# Nanobody mutations against an extradiol dioxygenase

The target is the subunit B domain-containing protein of a class III extradiol ring-cleavage dioxygenase from Pseudomonadota. The site combines helices and neighbouring loops, with a hydrophobic patch beside several arginines.

Target sequence: MGKIVGAFAMSHQLGSPAGVEEQSERVFQGMREIGRRIRALDPDVLVIITSDHLSNFSLTTPAPFAVGTAAAFHPLGDMGLPRDPVPGAPGFAEGLLAFAQERGVAIDRADPIQPDHGVMIPLGIVDPERRFPAVPLYVNTVFYPEPRPADCRRLGELVRDYVTQSPDGARVVLLAGGGLSHWVGTPQEGAVNAPWDRAFLADMLAGDLDALAARDNATILDVAGNGGLEVNAWIVLAAAVPGARGECLFYEAMPTWATGMAGVEMRLG

Starting nanobody: QVQLVESGGGLVQPGRSLRLSCAASGYDDGFIWEAWYRQAPGKQRELVASIIIGVGTEYADSVKGRFTISRDNGKNTVYLQMNSLKPEDTAVYYCNVDANSYWGQGTQVTVSS

Here is the predicted structure of the unmutated complex.
Amino acid sequence: MGKIVGAFAMSHQLGSPAGVEEQSERVFQGMREIGRRIRALDPDVLVIITSDHLSNFSLTTPAPFAVGTAAAFHPLGDMGLPRDPVPGAPGFAEGLLAFAQERGVAIDRADPIQPDHGVMIPLGIVDPERRFPAVPLYVNTVFYPEPRPADCRRLGELVRDYVTQSPDGARVVLLAGGGLSHWVGTPQEGAVNAPWDRAFLADMLAGDLDALAARDNATILDVAGNGGLEVNAWIVLAAAVPGARGECLFYEAMPTWATGMAGVEMRLG
Amino acid sequence: QVQLVESGGGLVQPGRSLRLSCAASGYDDGFIWEAWYRQAPGKQRELVASIIIGVGTEYADSVKGRFTISRDNGKNTVYLQMNSLKPEDTAVYYCNVDANSYWGQGTQVTVSS
Repeated sequence: MGKIVGAFAMSHQLGSPAGVEEQSERVFQGMREIGRRIRALDPDVLVIITSDHLSNFSLTTPAPFAVGTAAAFHPLGDMGLPRDPVPGAPGFAEGLLAFAQERGVAIDRADPIQPDHGVMIPLGIVDPERRFPAVPLYVNTVFYPEPRPADCRRLGELVRDYVTQSPDGARVVLLAGGGLSHWVGTPQEGAVNAPWDRAFLADMLAGDLDALAARDNATILDVAGNGGLEVNAWIVLAAAVPGARGECLFYEAMPTWATGMAGVEMRLG
Repeated sequence: QVQLVESGGGLVQPGRSLRLSCAASGYDDGFIWEAWYRQAPGKQRELVASIIIGVGTEYADSVKGRFTISRDNGKNTVYLQMNSLKPEDTAVYYCNVDANSYWGQGTQVTVSS
């Protein structure tokens, strides 16, 4: 019987600490604390629930979700990120695909892929030595029609069921990346909706899956930005650990980084 | 315990080059923000170059095109290649990690004829 041994989420948009040094220090130290907690858990598999940034998927591949199945990934190298290979967990990933197919949940196989910063920023922070086989679990936040928050809840429930029914006894950590509010490539770029971010976090910390899943993508786009859709990865995370309450490690509204920066651990009961 | 050790400073003539290194030890956390600052006598410490995970490199206007920050992930070492040095580049150069969390002791660079 497998087990989810840790559940974490953090933003992955960074910027210069110039002029915001104290906020930046709190964000950096919070991210490092998440990394230390993950490494101390020493998982067999690190599942990175994230978005792709027009790097591996196109308008002709509009799946709501995808999972990286390769035994090794060769990163894209965008934003000057390292290209060193990342070990994968193909048995875990193919098992998830088969489990999802039996239950009517649409997850595509993502192979080949070159992981972009959506995988490589969180990975570089939490597992710089590449100790843990990584499984990218992609949530479409870019191509209409994006999965709804309710669809992301269903995916999270599926992941939980898959892990707990797995005969391998794998110890799994889930790490969601992205968000909170931010706008990319629009005149609103630089805006942060801190009240919205805090309301989302309150629902995450409470483990309120009904409130999380009741959110609407059109409203998220309007009030939290097109980058704000990345909170759907956080909803997958929360739904994978029902009954957990969250610990907020940091929240900083960072307009100079164009993002509401947050980091959370979902405390397992 | 984190230690940052700079090396590569010295006295050079204008127009010459130096390469500064900053080796981190006791620091097994991931790379996020690394930077070089400098402080000339009687002046405030200023950012010279930085490298940020998922953002890339940034430079002060006074050094653009002459200085290059780079990183060796395998050695956990950050470098500052300083070309076409000028007398106004004379300063103590400091390695910095995580927005003033960790600082090296500094290495003196002196550019004079």

All structures and outcomes here were computed, and none was confirmed by experiment. Numbering runs sequentially along each chain, without an antibody scheme.

Initially, binder I32 and W33 lay against target F28, while binder D29 and D98 formed salt bridges with target R39 and R32, respectively. Each round mutated the working design, meaning the best nanobody so far, and was compared with it.

## CDR3, CDR1 and the helix around target F28

In round 1, the A99L variant was predicted to bind much more strongly. In CDR3, alanine had touched only target P17, whereas leucine also reached E21, E25 and F28. The longer nonpolar side chain probably filled space between the target's loop and helix. A99L entered the working design.

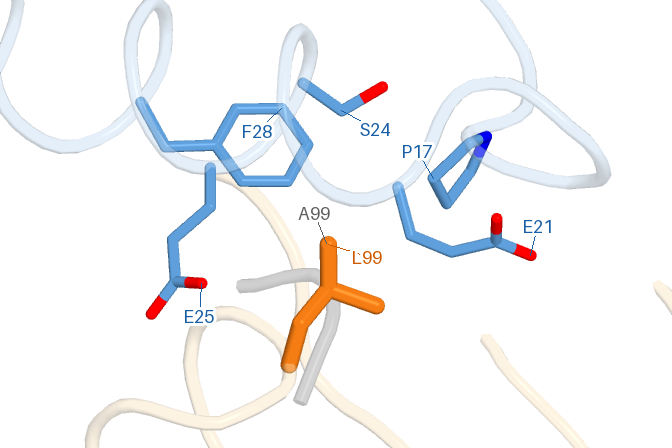
A99L beside target P17, E21, E25 and F28, with the old side chain gray, the new one orange and target residues blue. Each close-up shows one of several predicted models, with close polar atoms joined by dashes; a bond that most other predictions lack is treated as absent in the text.

Once Y27F and F31S in CDR1 and S101G in CDR3 were introduced in round 2, the modelled interaction weakened sharply. Binder Y27 had hydrogen bonded to target R32, and S101 to target E25 and Q29. Their replacements lacked hydroxyls and kept only glancing contact, while S31 lost phenylalanine's faint touch on target G124 and I125. The missing hydrogen bonds plausibly contributed, and the set was dropped.

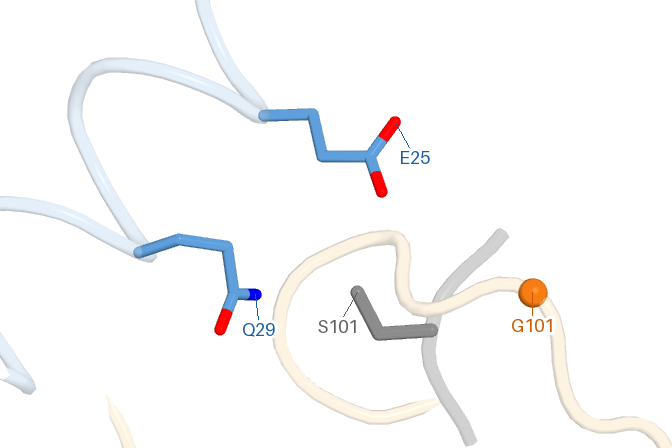
S101G with target E25 and Q29.

For round 3's G30I variant, predicted affinity declined steeply. This CDR1 glycine had hydrogen bonded to target R32 through its backbone. The variant could not be placed reliably, so no contacts explained the loss, and glycine stayed.

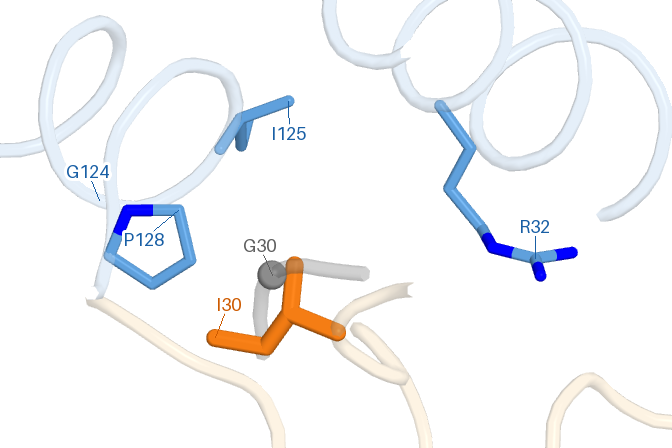
G30I near target R32, G124, I125 and P128.

## The hydrophobic patch and its surrounding loops

Round 4 looked at V55M in CDR2 with L99G, and the predicted call was greatly reduced binding. Valine had rested on target L14 and G15, but methionine met G80 instead. Glycine gave up leucine's packing, only brushing target P17 and E21. That fit round 1, although V55M may have shared the blame. Neither was kept.

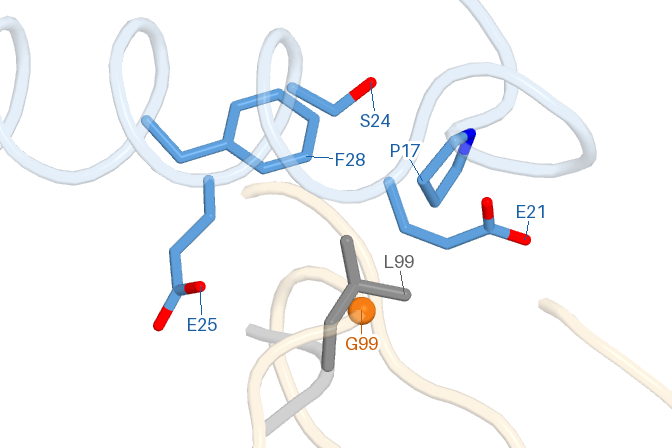
L99G with target P17, E21, E25 and F28.

My read on round 5's I32Y and V55W was a large predicted loss in affinity. Binder I32, in CDR1, had nestled against target F28, R32 and I125. Tyrosine kept F28, reached L14 and W257, and hydrogen bonded to the G15 backbone, while binder W55 shifted from target L14 toward S16. However, binder W33 lost target F28, and binder G30 lost its hydrogen bond. The bulky rings may have displaced their neighbours, and both were discarded.

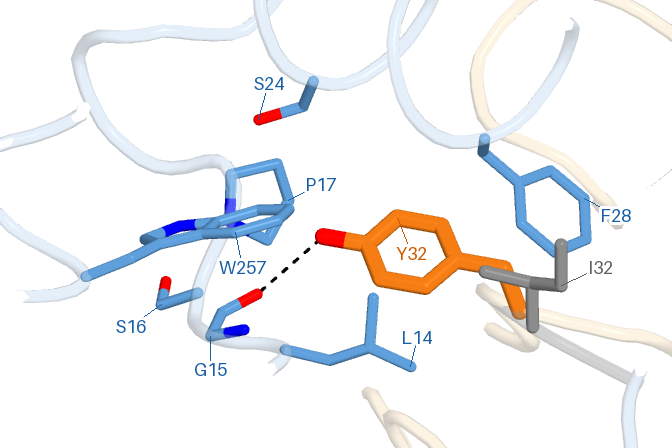
I32Y among target L14, G15, F28 and W257.

Under I32V and G54Y in round 6, predicted binding was severely impaired. Valine shortened a well-packed side chain, and tyrosine added bulk in CDR2 where glycine had just grazed target M79, L81 and I121. Either could have spoiled the fit, but no dependable structure emerged. The working design stood.

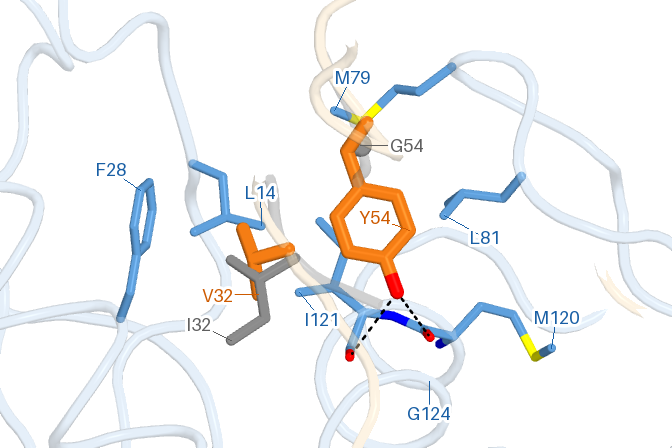
I32V and G54Y near target L14, F28, M79, L81 and I121.

Round 7's variant, with Y27L, I32P and I52R, was expected to bind far less strongly. Binder L27 lost tyrosine's hydrogen bond to target R32, and binder P32 traded target I125 for L14. In CDR2, R52 turned a marginal contact into a hydrogen bond with the target G15 backbone, but binder G30 and E58 lost theirs to target R32 and S16. Proline may have distorted CDR1, though its effect was not isolated. None was retained.

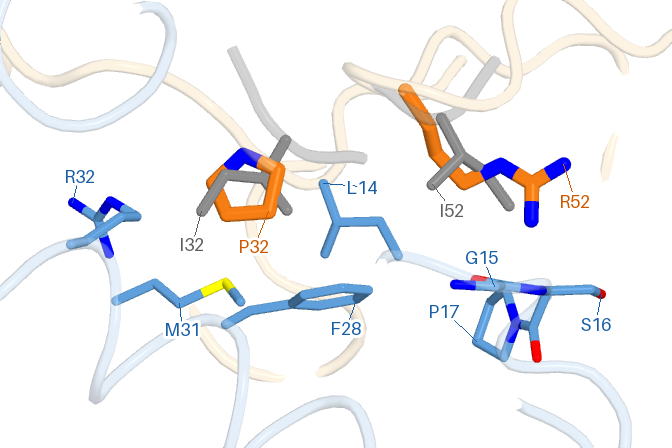
I32P and I52R with target L14, G15, S16, F28 and R32.

## The arginine face and the adjoining patch

With D29M and D98S introduced in round 8, the computed interaction became much weaker. Binder D29 in CDR1 had paired with target R36 and R39, and D98 in CDR3 with target R32. The variant's position was uncertain, but removing two negative charges opposite arginines offered a likely explanation. Both aspartates stayed.

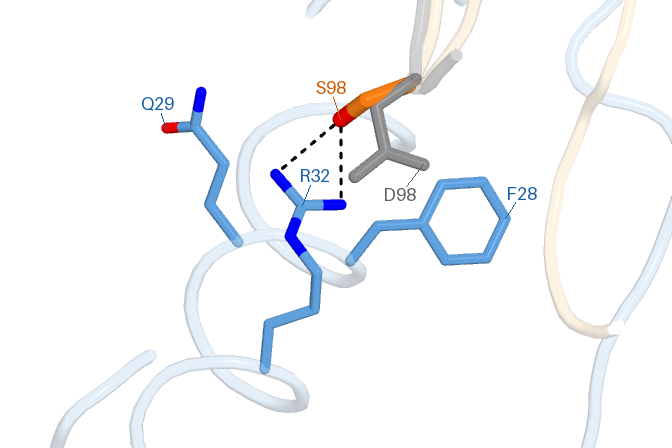
D98S beside target F28, Q29 and R32.

For I32T, D98I and L99I in round 9, predicted affinity fell heavily. All three original residues had contacted target F28. The mutations made position 32 more polar, removed the charge at 98 and moved the branch at 99 closer to the backbone. With no trustworthy structure, the cause remained unclear, and the set was dropped.

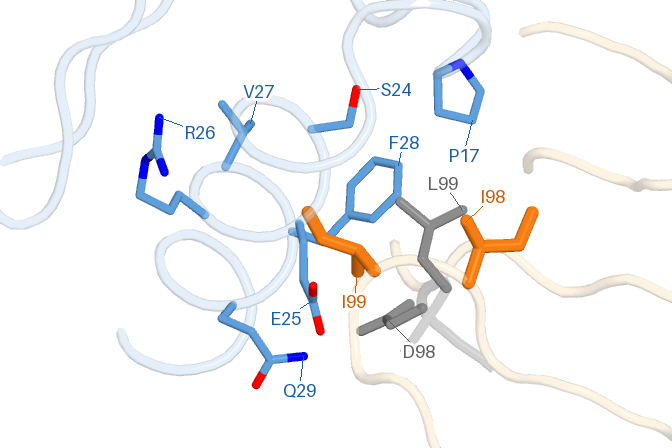
L99I and D98I, laid onto the earlier design's pose, near target P17, E25, F28 and Q29.

Round 10 paired I32M with G54K, and the prediction was a major reduction in binding. Flexible methionine replaced the branched residue against target F28 and I125, and lysine brought charge near nonpolar target M79, L81 and I121. Either might have fitted poorly, but the modelled placement was too uncertain to tell. Neither was adopted.

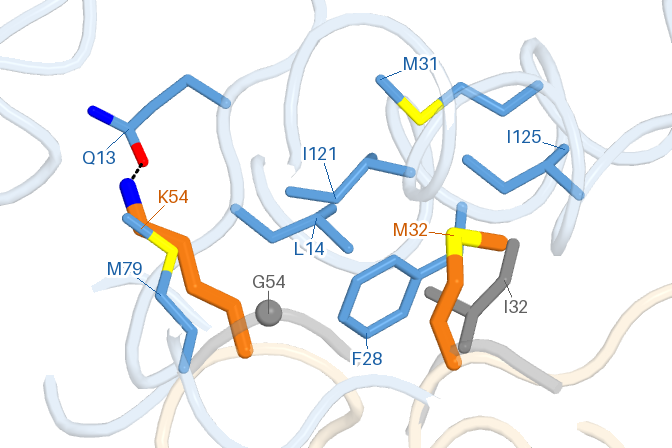
I32M and G54K near target F28, M79, I121 and I125.

I read round 11's I52T and Y102W as a clear predicted gain in affinity. Isoleucine had skimmed the target loop from L14 to P17, and threonine skimmed only G15. In CDR3, tyrosine had hardly reached target Q29 and R36, whereas tryptophan lay against Q29 and R32. A broad aromatic ring suits arginine and may explain the gain, although neither mutation was tried alone. Both joined the working design.

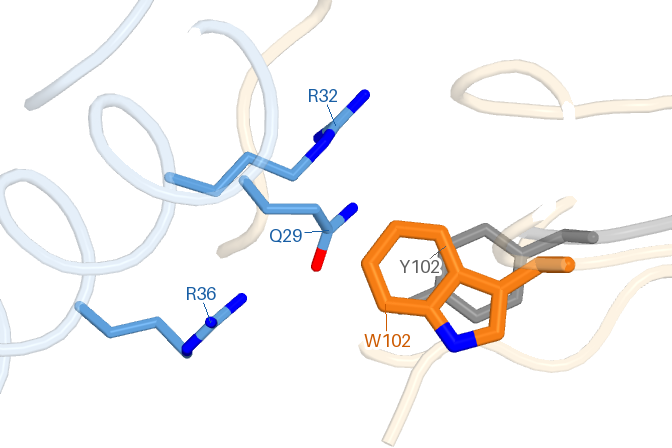
Y102W with target Q29, R32 and R36.

Predicted binding under I32T and D98Y in round 12 was badly impaired. Threonine offered less nonpolar surface to target F28 and I125, and tyrosine could not reproduce aspartate's salt bridge to target R32. These were only inferences, since the variant found no reliable position. Both were discarded.

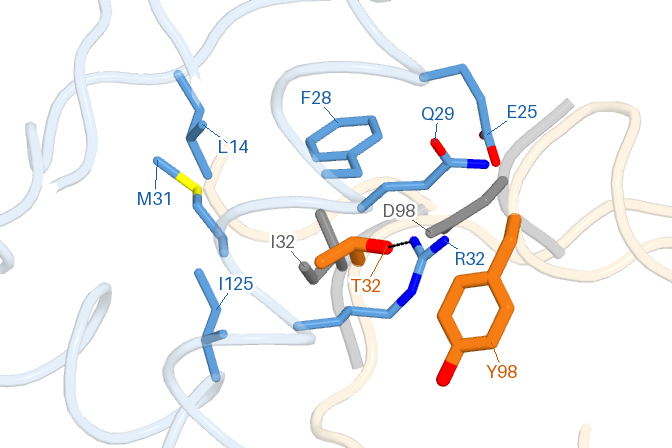
I32T and D98Y near target F28, Q29, R32 and I125.

## CDR1 beside target I125 and P128

Round 13's variant, G30I alone on the updated working design, was predicted to bind much less strongly. Isoleucine kept the backbone hydrogen bond to target R32 and added packing against I125 and P128. However, binder D98 lost target F28 and Q29, and binder I53 swapped target L81 for L14. The new contacts apparently did not offset the disturbance, so glycine remained.

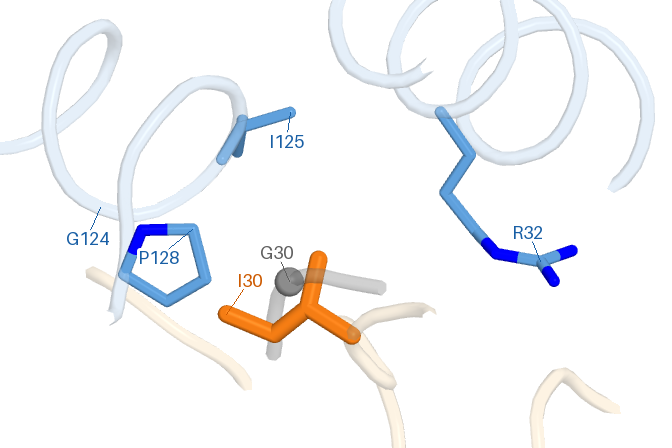
G30I with target R32, I125 and P128.

Once G30I, E34L and N100T were introduced together in round 14, the modelled interaction clearly strengthened. Binder I30 again met target I125 and P128, now without its hydrogen bond to R32. Binder I32 left target R32 and gained L14 and M31, while binder F31 picked up target R32. Position 34 in CDR1 had no stable target contact before or after, and position 100 in CDR3 still only grazed target E25. Given round 13, E34L, N100T or both made the difference, perhaps by reshaping the loops, though their contacts did not show how. All three were kept.

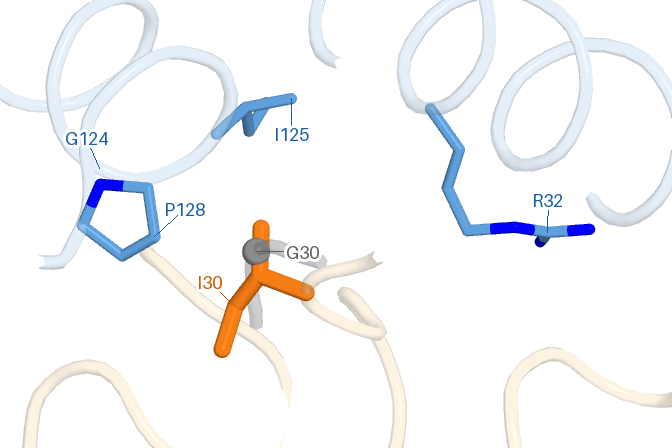
G30I, within the triple mutant, near target R32, I125 and P128.

## The whole interface

The best design overall carried G30I, E34L, I52T, A99L, N100T and Y102W. It was predicted to bind far more strongly than the starting nanobody, with a confidently modelled interface.

Final nanobody: QVQLVESGGGLVQPGRSLRLSCAASGYDDIFIWLAWYRQAPGKQRELVASITIGVGTEYADSVKGRFTISRDNGKNTVYLQMNSLKPEDTAVYYCNVDLTSWWGQGTQVTVSS

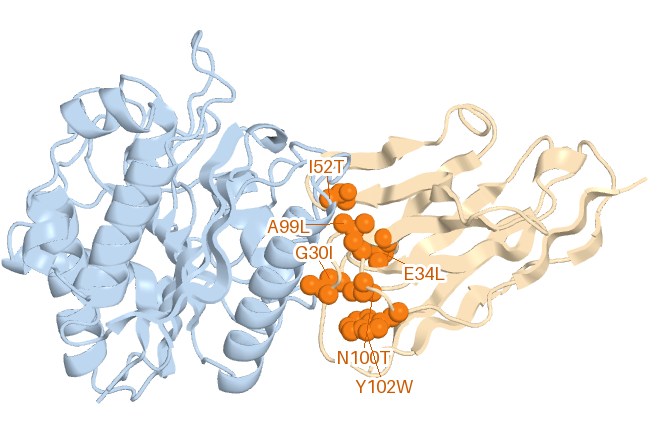
The final complex, with the target pale blue, the binder pale orange and the changed side chains as orange spheres.

The predictions favored a hydrophobic centre with an acidic edge. In the centre, binder I32 covered target L14, F28, M31 and I125, while binder W33 and L99 covered target P17 and F28. Leucine at 99 was the one gain isolated to a single mutation. At the edge, binder D28, D29 and D98 paired with the target's arginines R32, R36 and R39. Threonine at 52 with tryptophan at 102 was favored as a pair, although W102 was not among the final design's main contacts.

The predictions argued against introducing G30I without E34L and N100T. They also disfavored every variant that replaced binder I32, removed the charge at 29 or 98, enlarged 54 or 55, or stripped the hydroxyls at 27 and 101, though each of those changes came with other mutations.